# Designing a minibinder against a Hyphomonas host attachment family protein

Our target is a host attachment family protein from Hyphomonas sp., possibly a single domain of it.

Target sequence: MKLKTGTWVLVADGGRGIIFENEGTAAAPKLKIVRDYDEPHARNSDLGEDKPPRAFSPADGRRASLEGTDLHQVAEDRFINRIAHDLSEAAARNAFRELVVAASPNALGTFRKAARAELSDRVVIWLDKDLTKHPVAGITAAVIKALEDSTSG

Starting binder: MTEKELEDQLQALKAIALQKAWDRAEAEGQSDELAQEFMSAVRKAFRENLPVAEDLIKRGASKEELLAFTDRLVDESLKRAREIKAAQ

The two are predicted to dock like this:
């Protein structure tokens, strides 16, 4: 596969999302910023009350799982759900035909669960990689490599 | 104007400002690290000036006025970022 003109690229983690469009060709890509998400996590006091830990269960010797979830994880999930919602709306408007998604493991999982069929059907590569701190040239190279690897054979 | 339309125009304006900051860092030959600091400064400045951006959009400001807003925002935030860096 190739990075076609007009393809959108999402790079995300739990606190940052950037959407690019390839305004170049597949042979000479040029990613341009379309949307940028930076959402400072709400303070823990804003997300909820302090909850006392559940009692440790000494009878079985295992540490009781107080939280499978923390308030930062809840905020990160909400952040990614918002991006997925916005992209689903953009897909419904045919703002792009193809989407590349590159995200940290948790963000990728949350995004995949939140993406409606009209969005997920447009995703050509799910790349399990946090590229949010890479320069645009590095993002471009990683996307091209992933697209080439997916069509090798 | 719907809340969604306002948000979409705000996002478009933010993207323009961020692209300008990136392009200036590249034109100046700045490292990728400094370019990311410029991006962070512009993100912060956009949040701080959100009411101004909203007002411009709601009153139907021209494309030229909106681009001038992004130029001023970028110029000021990059100047501030360089001053903070120099003081370190």
């Amino acid at each position: 596969m190739k990075l076609k003109t007009g393809t959108w690229v999402l790079v995300a983690d739990g606190g940052r999302g950037i959407i690019f469009e390839n305004e170049g060709t597949a042979a000479a890509p040029k990613l341009k910023i379309v949307r940028d998400y930076d959402e400072p996590h709400a303070r823990n006091s804003d997300l909820g009350e302090d909850k006392p830990p559940r009692a440790f269960s000494p009878a079985d010797g295992r540490r009781a799982s107080l939280e499978g979830t923390d308030l930062h994880q809840v905020a990160e999930d909400r952040f990614i759900n918002r991006i997925a919602h916005d992209l689903s709306e953009a897909a419904a408007r045919n703002a792009f035909r193809e989407l590349v998604v590159a995200a940290s493991p948790n963000a990728l999982g949350t995004f995949r669960k939140a993406a409606r069929a009209e969005l997920s059907d447009r995703v050509v590569i799910w790349l399990d990689k946090d590229l949010t701190k890479h320069p645009v040239a590095g993002i471009t190279a990683a996307v091209i490599k992933a697209l080439e690897d997916s069509t090798s054979g | 104007m719907t809340e969604k339309e306002l948000e979409d125009q705000l996002q478009a304006l933010k993207a323009i400002a961020l692209q300008k900051a990136w392009d200036r860092a590249e034109a100046e030959g700045q490292s990728d690290e400094l370019a990311q600091e410029f991006m962070s400064a512009v993100r912060k400045a956009f949040r701080e000036n959100l009411p101004v951006a909203e007002d411009l959009i709601k009153r139907g400001a021209s494309k030229e006025e909106l681009l001038a807003f992004t130029d001023r925002l970028v110029d000021e935030s990059l100047k501030r970022a360089r001053e903070i860096k120099a003081a370190q």

Every structure and binding effect we discuss is computed, and none is measured.

## Round 1: K14->H + Q19->M

We begin with K14->H + Q19->M, which is predicted to be strongly deleterious. On the binder's first helix, K14 forms salt bridges with target D36 and D38, while Q19 hydrogen-bonds to the backbone of target I33. Histidine is mostly uncharged, and methionine lacks glutamine's amide. The binder settles elsewhere, with H14 against target A42 and D46 and M19 near target P40 and F79. Either substitution could be responsible.

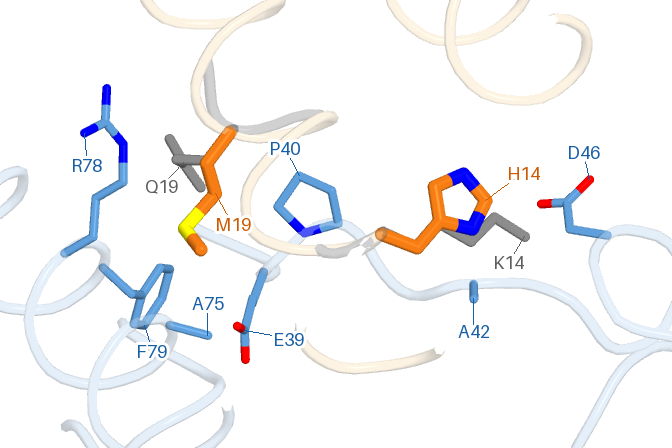
K14->H + Q19->M, with the old binder laid onto the new pose: old side chains are gray, new ones orange, and target residues, including A42, D46, P40 and F79, blue. Throughout, dashed lines are the polar contacts of just the one model drawn; some don't hold up in repeat predictions, and the text doesn't count them.

## Round 2: D8->M + Q11->K + R47->L

For D8->M + Q11->K + R47->L, the prediction is strongly deleterious. Binder D8 and R47 lose their salt bridges to target R35 and D38, and K11 introduces a positive charge where glutamine lay against R35. Poorer charge matching plausibly explains why the binder repositions, leaving L47 against target D50.

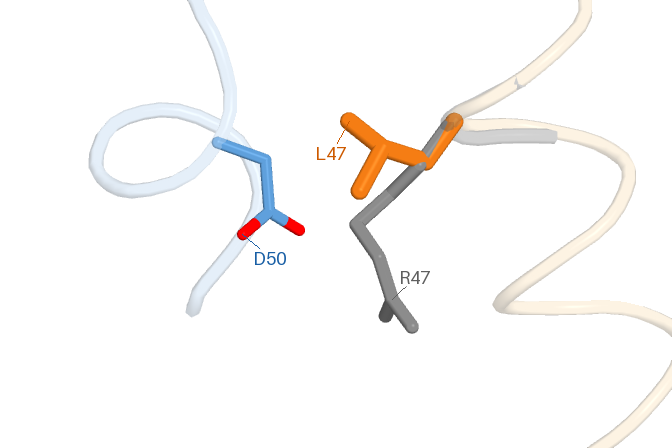
R47->L near target D50, with the old binder laid onto the new pose.

## Round 3: Q11->M + A35->E

Q11->M + A35->E is predicted to be beneficial. Binder position 11 gives up a hydrogen bond to the backbone of target D36, but the flexible, nonpolar methionine lies against both R35 and Y37. On the second helix, where alanine had no lasting contact, E35 touches target P135 and hydrogen-bonds to the V136 backbone. Binder W22 loses touch with P135. We cannot divide the credit, and both substitutions enter the running best.

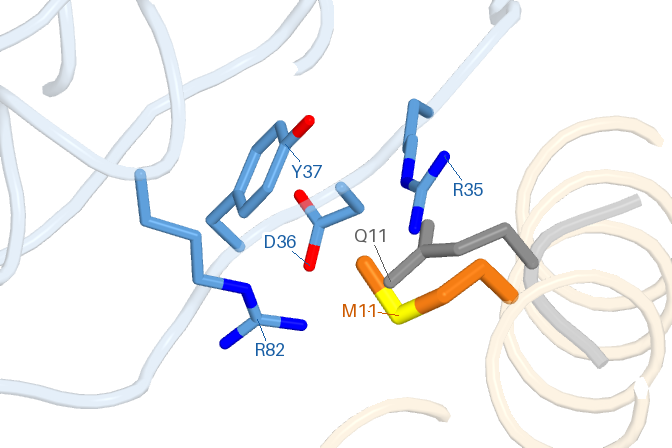
Q11->M beside target R35, D36 and Y37.

## Round 4: M11->A + R43->G

M11->A + R43->G comes out strongly deleterious in the prediction, with no reliable placement of the binder. Alanine is probably too short to cover target R35 and Y37. Glycine cannot replace binder R43's salt bridge to target D36, and may also loosen the second helix.

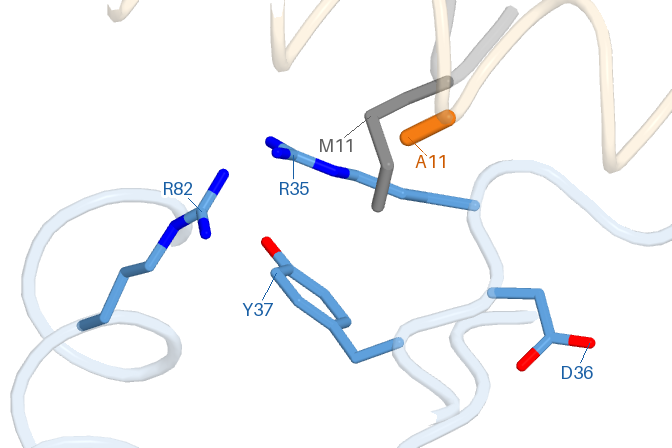
M11->A with target R35, D36 and Y37.

## Round 5: D8->E

The predicted effect of D8->E is neutral. Either acid forms the salt bridge to target R35, suggesting that this first-helix position tolerates extra length. Binder Q36 also picks up contact with target K133, but we keep D8.

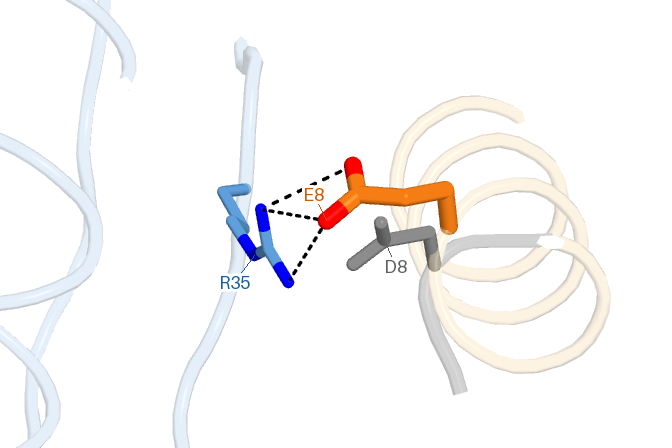
D8->E beside target R35.

## Round 6: Q19->I

On its own, Q19->I is predicted to be strongly deleterious, and no dependable complex emerges. Binder Q19 rests against target K32 and hydrogen-bonds to the I33 backbone. Isoleucine's side chain, like methionine's earlier, cannot make that bond, so this strand of the target seems to need a polar partner.

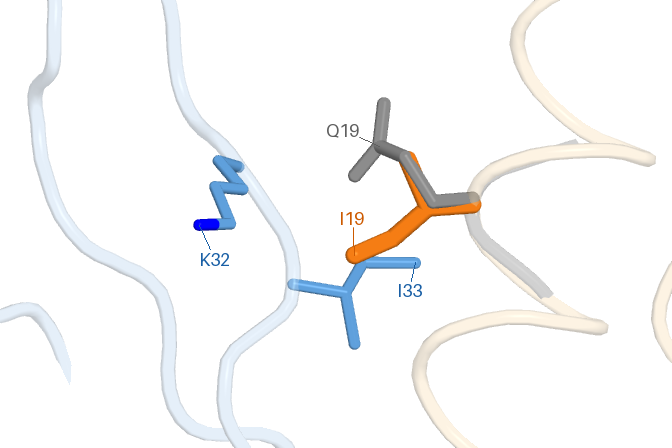
Q19->I near target K32 and I33, with the variant laid onto the earlier pose.

## Round 7: R43->E

Reversing a charge with R43->E is expected to be strongly deleterious. Binder R43 lies near target R16, so you might imagine an acid fitting better. But R43 also pairs with target D36, which would repel glutamate. The binder shifts and E43 finds no stable partner, suggesting that the target's acid matters more here.

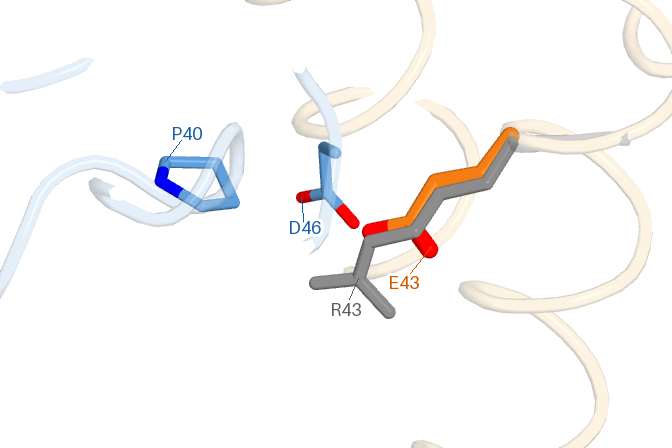
R43->E with target P40 and D46, the old binder laid onto the new pose.

## Round 8: L18->Q + E35->D

Next comes L18->Q + E35->D, predicted to be strongly deleterious. Binder L18, on the first helix, lay against target D36, while E35 reached the V136 backbone. Glutamine makes the former site more polar, and aspartate shortens the latter's reach. With no trustworthy model of the complex, both explanations remain tentative.

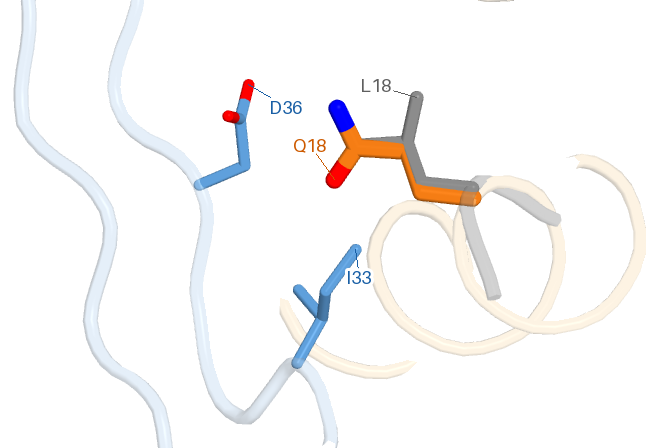
L18->Q near target I33 and D36, with the variant laid onto the earlier pose.

## Round 9: M11->P + E35->M

A strongly deleterious effect is predicted for M11->P + E35->M. Binder P11 still touches target R35 but loses Y37, and binder D8's salt bridge disappears, perhaps because proline distorts the helix. Meanwhile, binder M35 retains neither the contact with target P135 nor the hydrogen bond to V136.

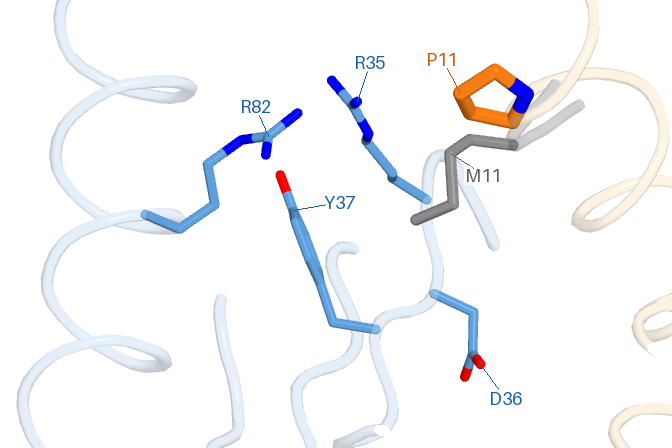
M11->P beside target R35, D36 and Y37.

## Round 10: Q36->L

Q36->L is predicted to be beneficial. On the binder's second helix, glutamine only grazes the target loop from K133 to P135, whereas leucine settles against P135. Matching a nonpolar side chain to the proline ring is the likely reason. L36 joins the running best.

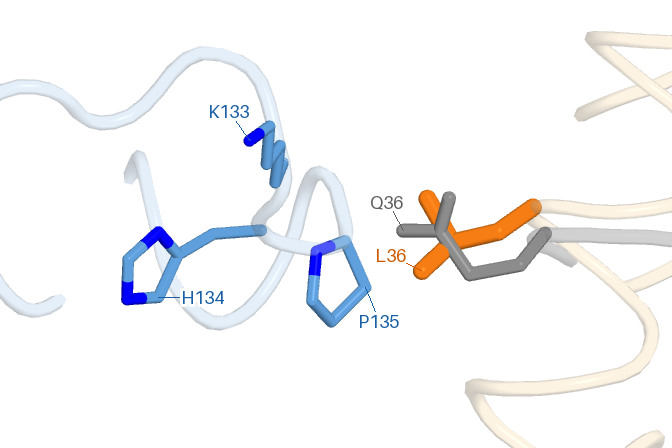
Q36->L beside target K133, H134 and P135.

## Round 11: R80->K

With R80->K, the prediction is neutral. This third-helix position keeps its charge, and neither side chain makes lasting contact with the target. R80 stays.

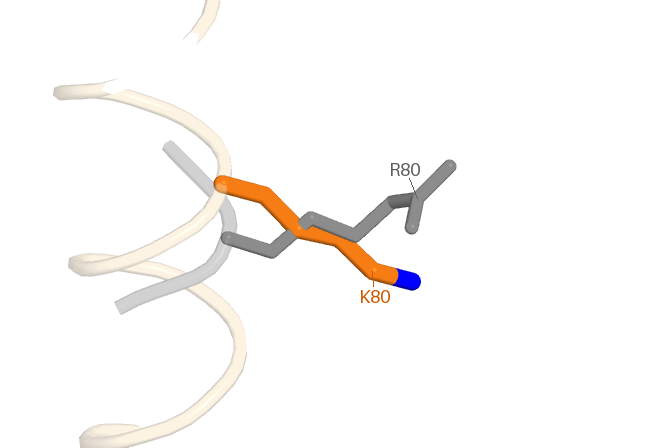
R80->K, with no target residue close enough to draw.

## Round 12: W22->N + V42->L + A87->K

Together, W22->N + V42->L + A87->K are predicted to be beneficial. Binder N22 touches target V136 as the much larger tryptophan did, while positions 42 and 87 stay off the interface. Elsewhere, binder E26 gains a salt bridge to target K30, and L36 adds contact with target H134. Removing bulk may let the helices seat better, but no substitution is tested alone. We carry all three forward.

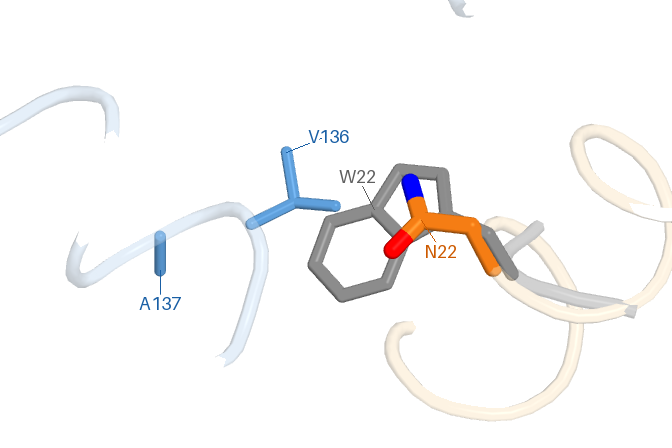
W22->N beside target V136 and A137.

## Round 13: Q19->N + K20->A + Q30->L

Q19->N + K20->A + Q30->L is expected to be neutral. Binder N19 preserves the hydrogen bond to the target's I33 backbone, supporting the idea that the amide is what counts. Positions 20 and 30 remain out of contact. Binder D23 gains a salt bridge to target K30, while R43 loses some packing against target D36 and D38. The running best is unchanged.

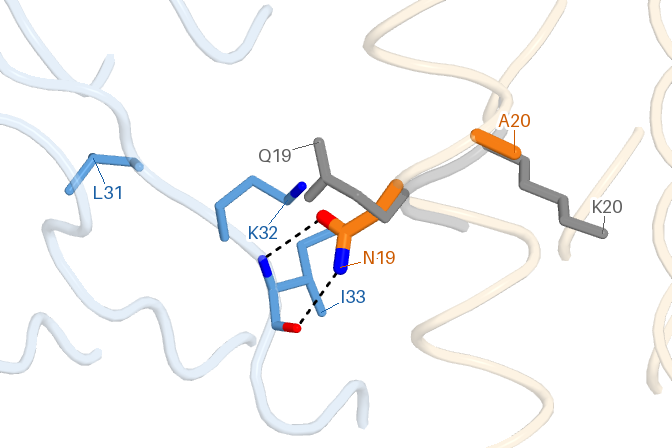
Q19->N + K20->A with target L31, K32 and I33.

## Round 14: M11->Q + D32->P + L36->Q

The prediction for M11->Q + D32->P + L36->Q is deleterious. The restored glutamines hydrogen-bond to the backbone of target D36 and K133, but give up packing on Y37, H134 and P135. Binder P32 loses aspartate's contact with target P135, and binder E35 no longer bonds to V136. The new hydrogen bonds apparently cannot cover those losses.

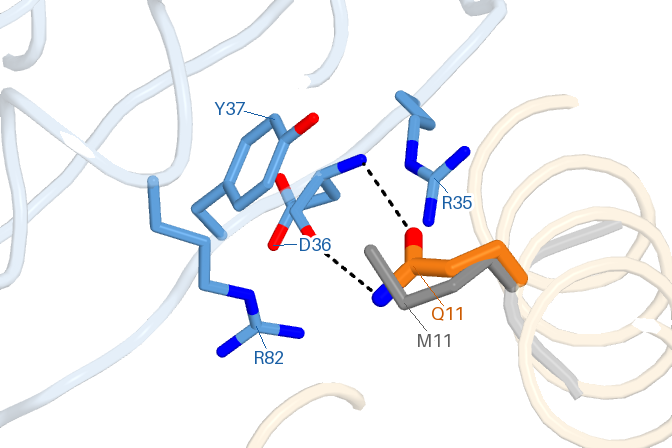
M11->Q beside target R35, D36 and Y37.

## Round 15: E35->D + R43->K

E35->D + R43->K preserves both charges, yet is predicted to be strongly deleterious. Binder D35 merely brushes target P135 and loses the hydrogen bond to V136. Binder K43 keeps the salt bridge to target D36 but drops contact with D38. Reach and shape seem to matter, though we cannot say which substitution costs more.

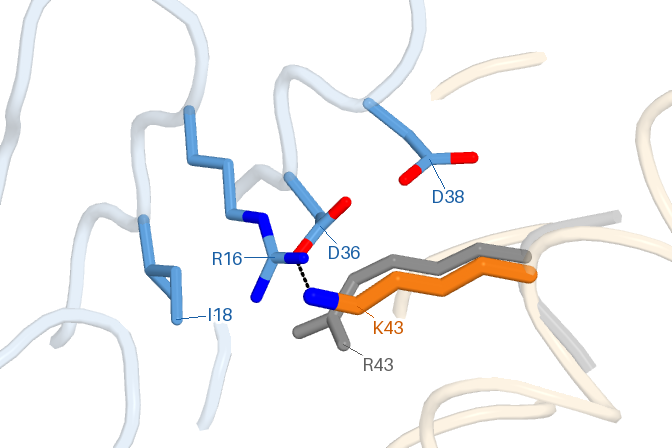
R43->K with target R16, D36 and D38.

## What this target wants

The overall best comes from round 12 and carries Q11->M + W22->N + A35->E + Q36->L + V42->L + A87->K. Its interface is modelled with confidence, and it is predicted to bind far better than the starting design.

Final binder: MTEKELEDQLMALKAIALQKANDRAEAEGQSDELELEFMSALRKAFRENLPVAEDLIKRGASKEELLAFTDRLVDESLKRAREIKAKQ

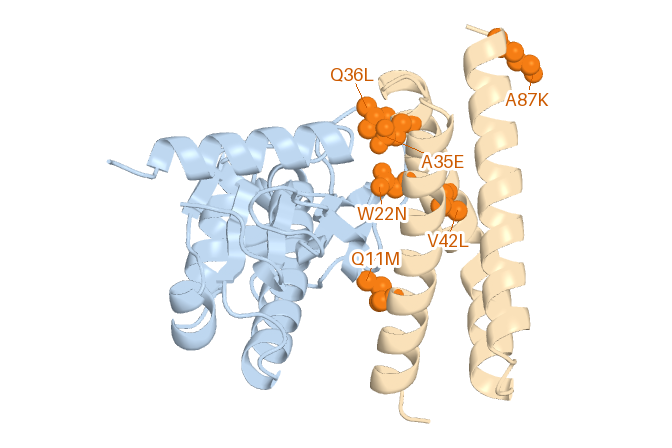
The final complex, with the target pale blue, the binder pale orange and side chains that differ from the start as orange spheres.

The predictions favor matching charges along the target's strand: aspartate or glutamate at binder position 8 for target R35, and K14, R43 and R47 for target D36 and D38. Binder K4, E7 and E26 add salt bridges to target E89, R82 and K30, though these positions are never varied.

They also favor hydrogen bonds to the target's backbone, from an amide at binder position 19 to I33 and, less certainly, from glutamate at 35 to V136. Nonpolar packing completes the interface, with binder L36 against the target's P135 loop and, on evidence from combined substitutions, M11 against target R35 and Y37 and L18 against D36. Position 22 does not appear to need a large aromatic.

The clearest things to avoid are an acid at binder position 43 and a nonpolar side chain at 19. Shortening E35, replacing R43 with lysine or putting proline into the contact helices also looks risky, although each is tested only alongside other substitutions.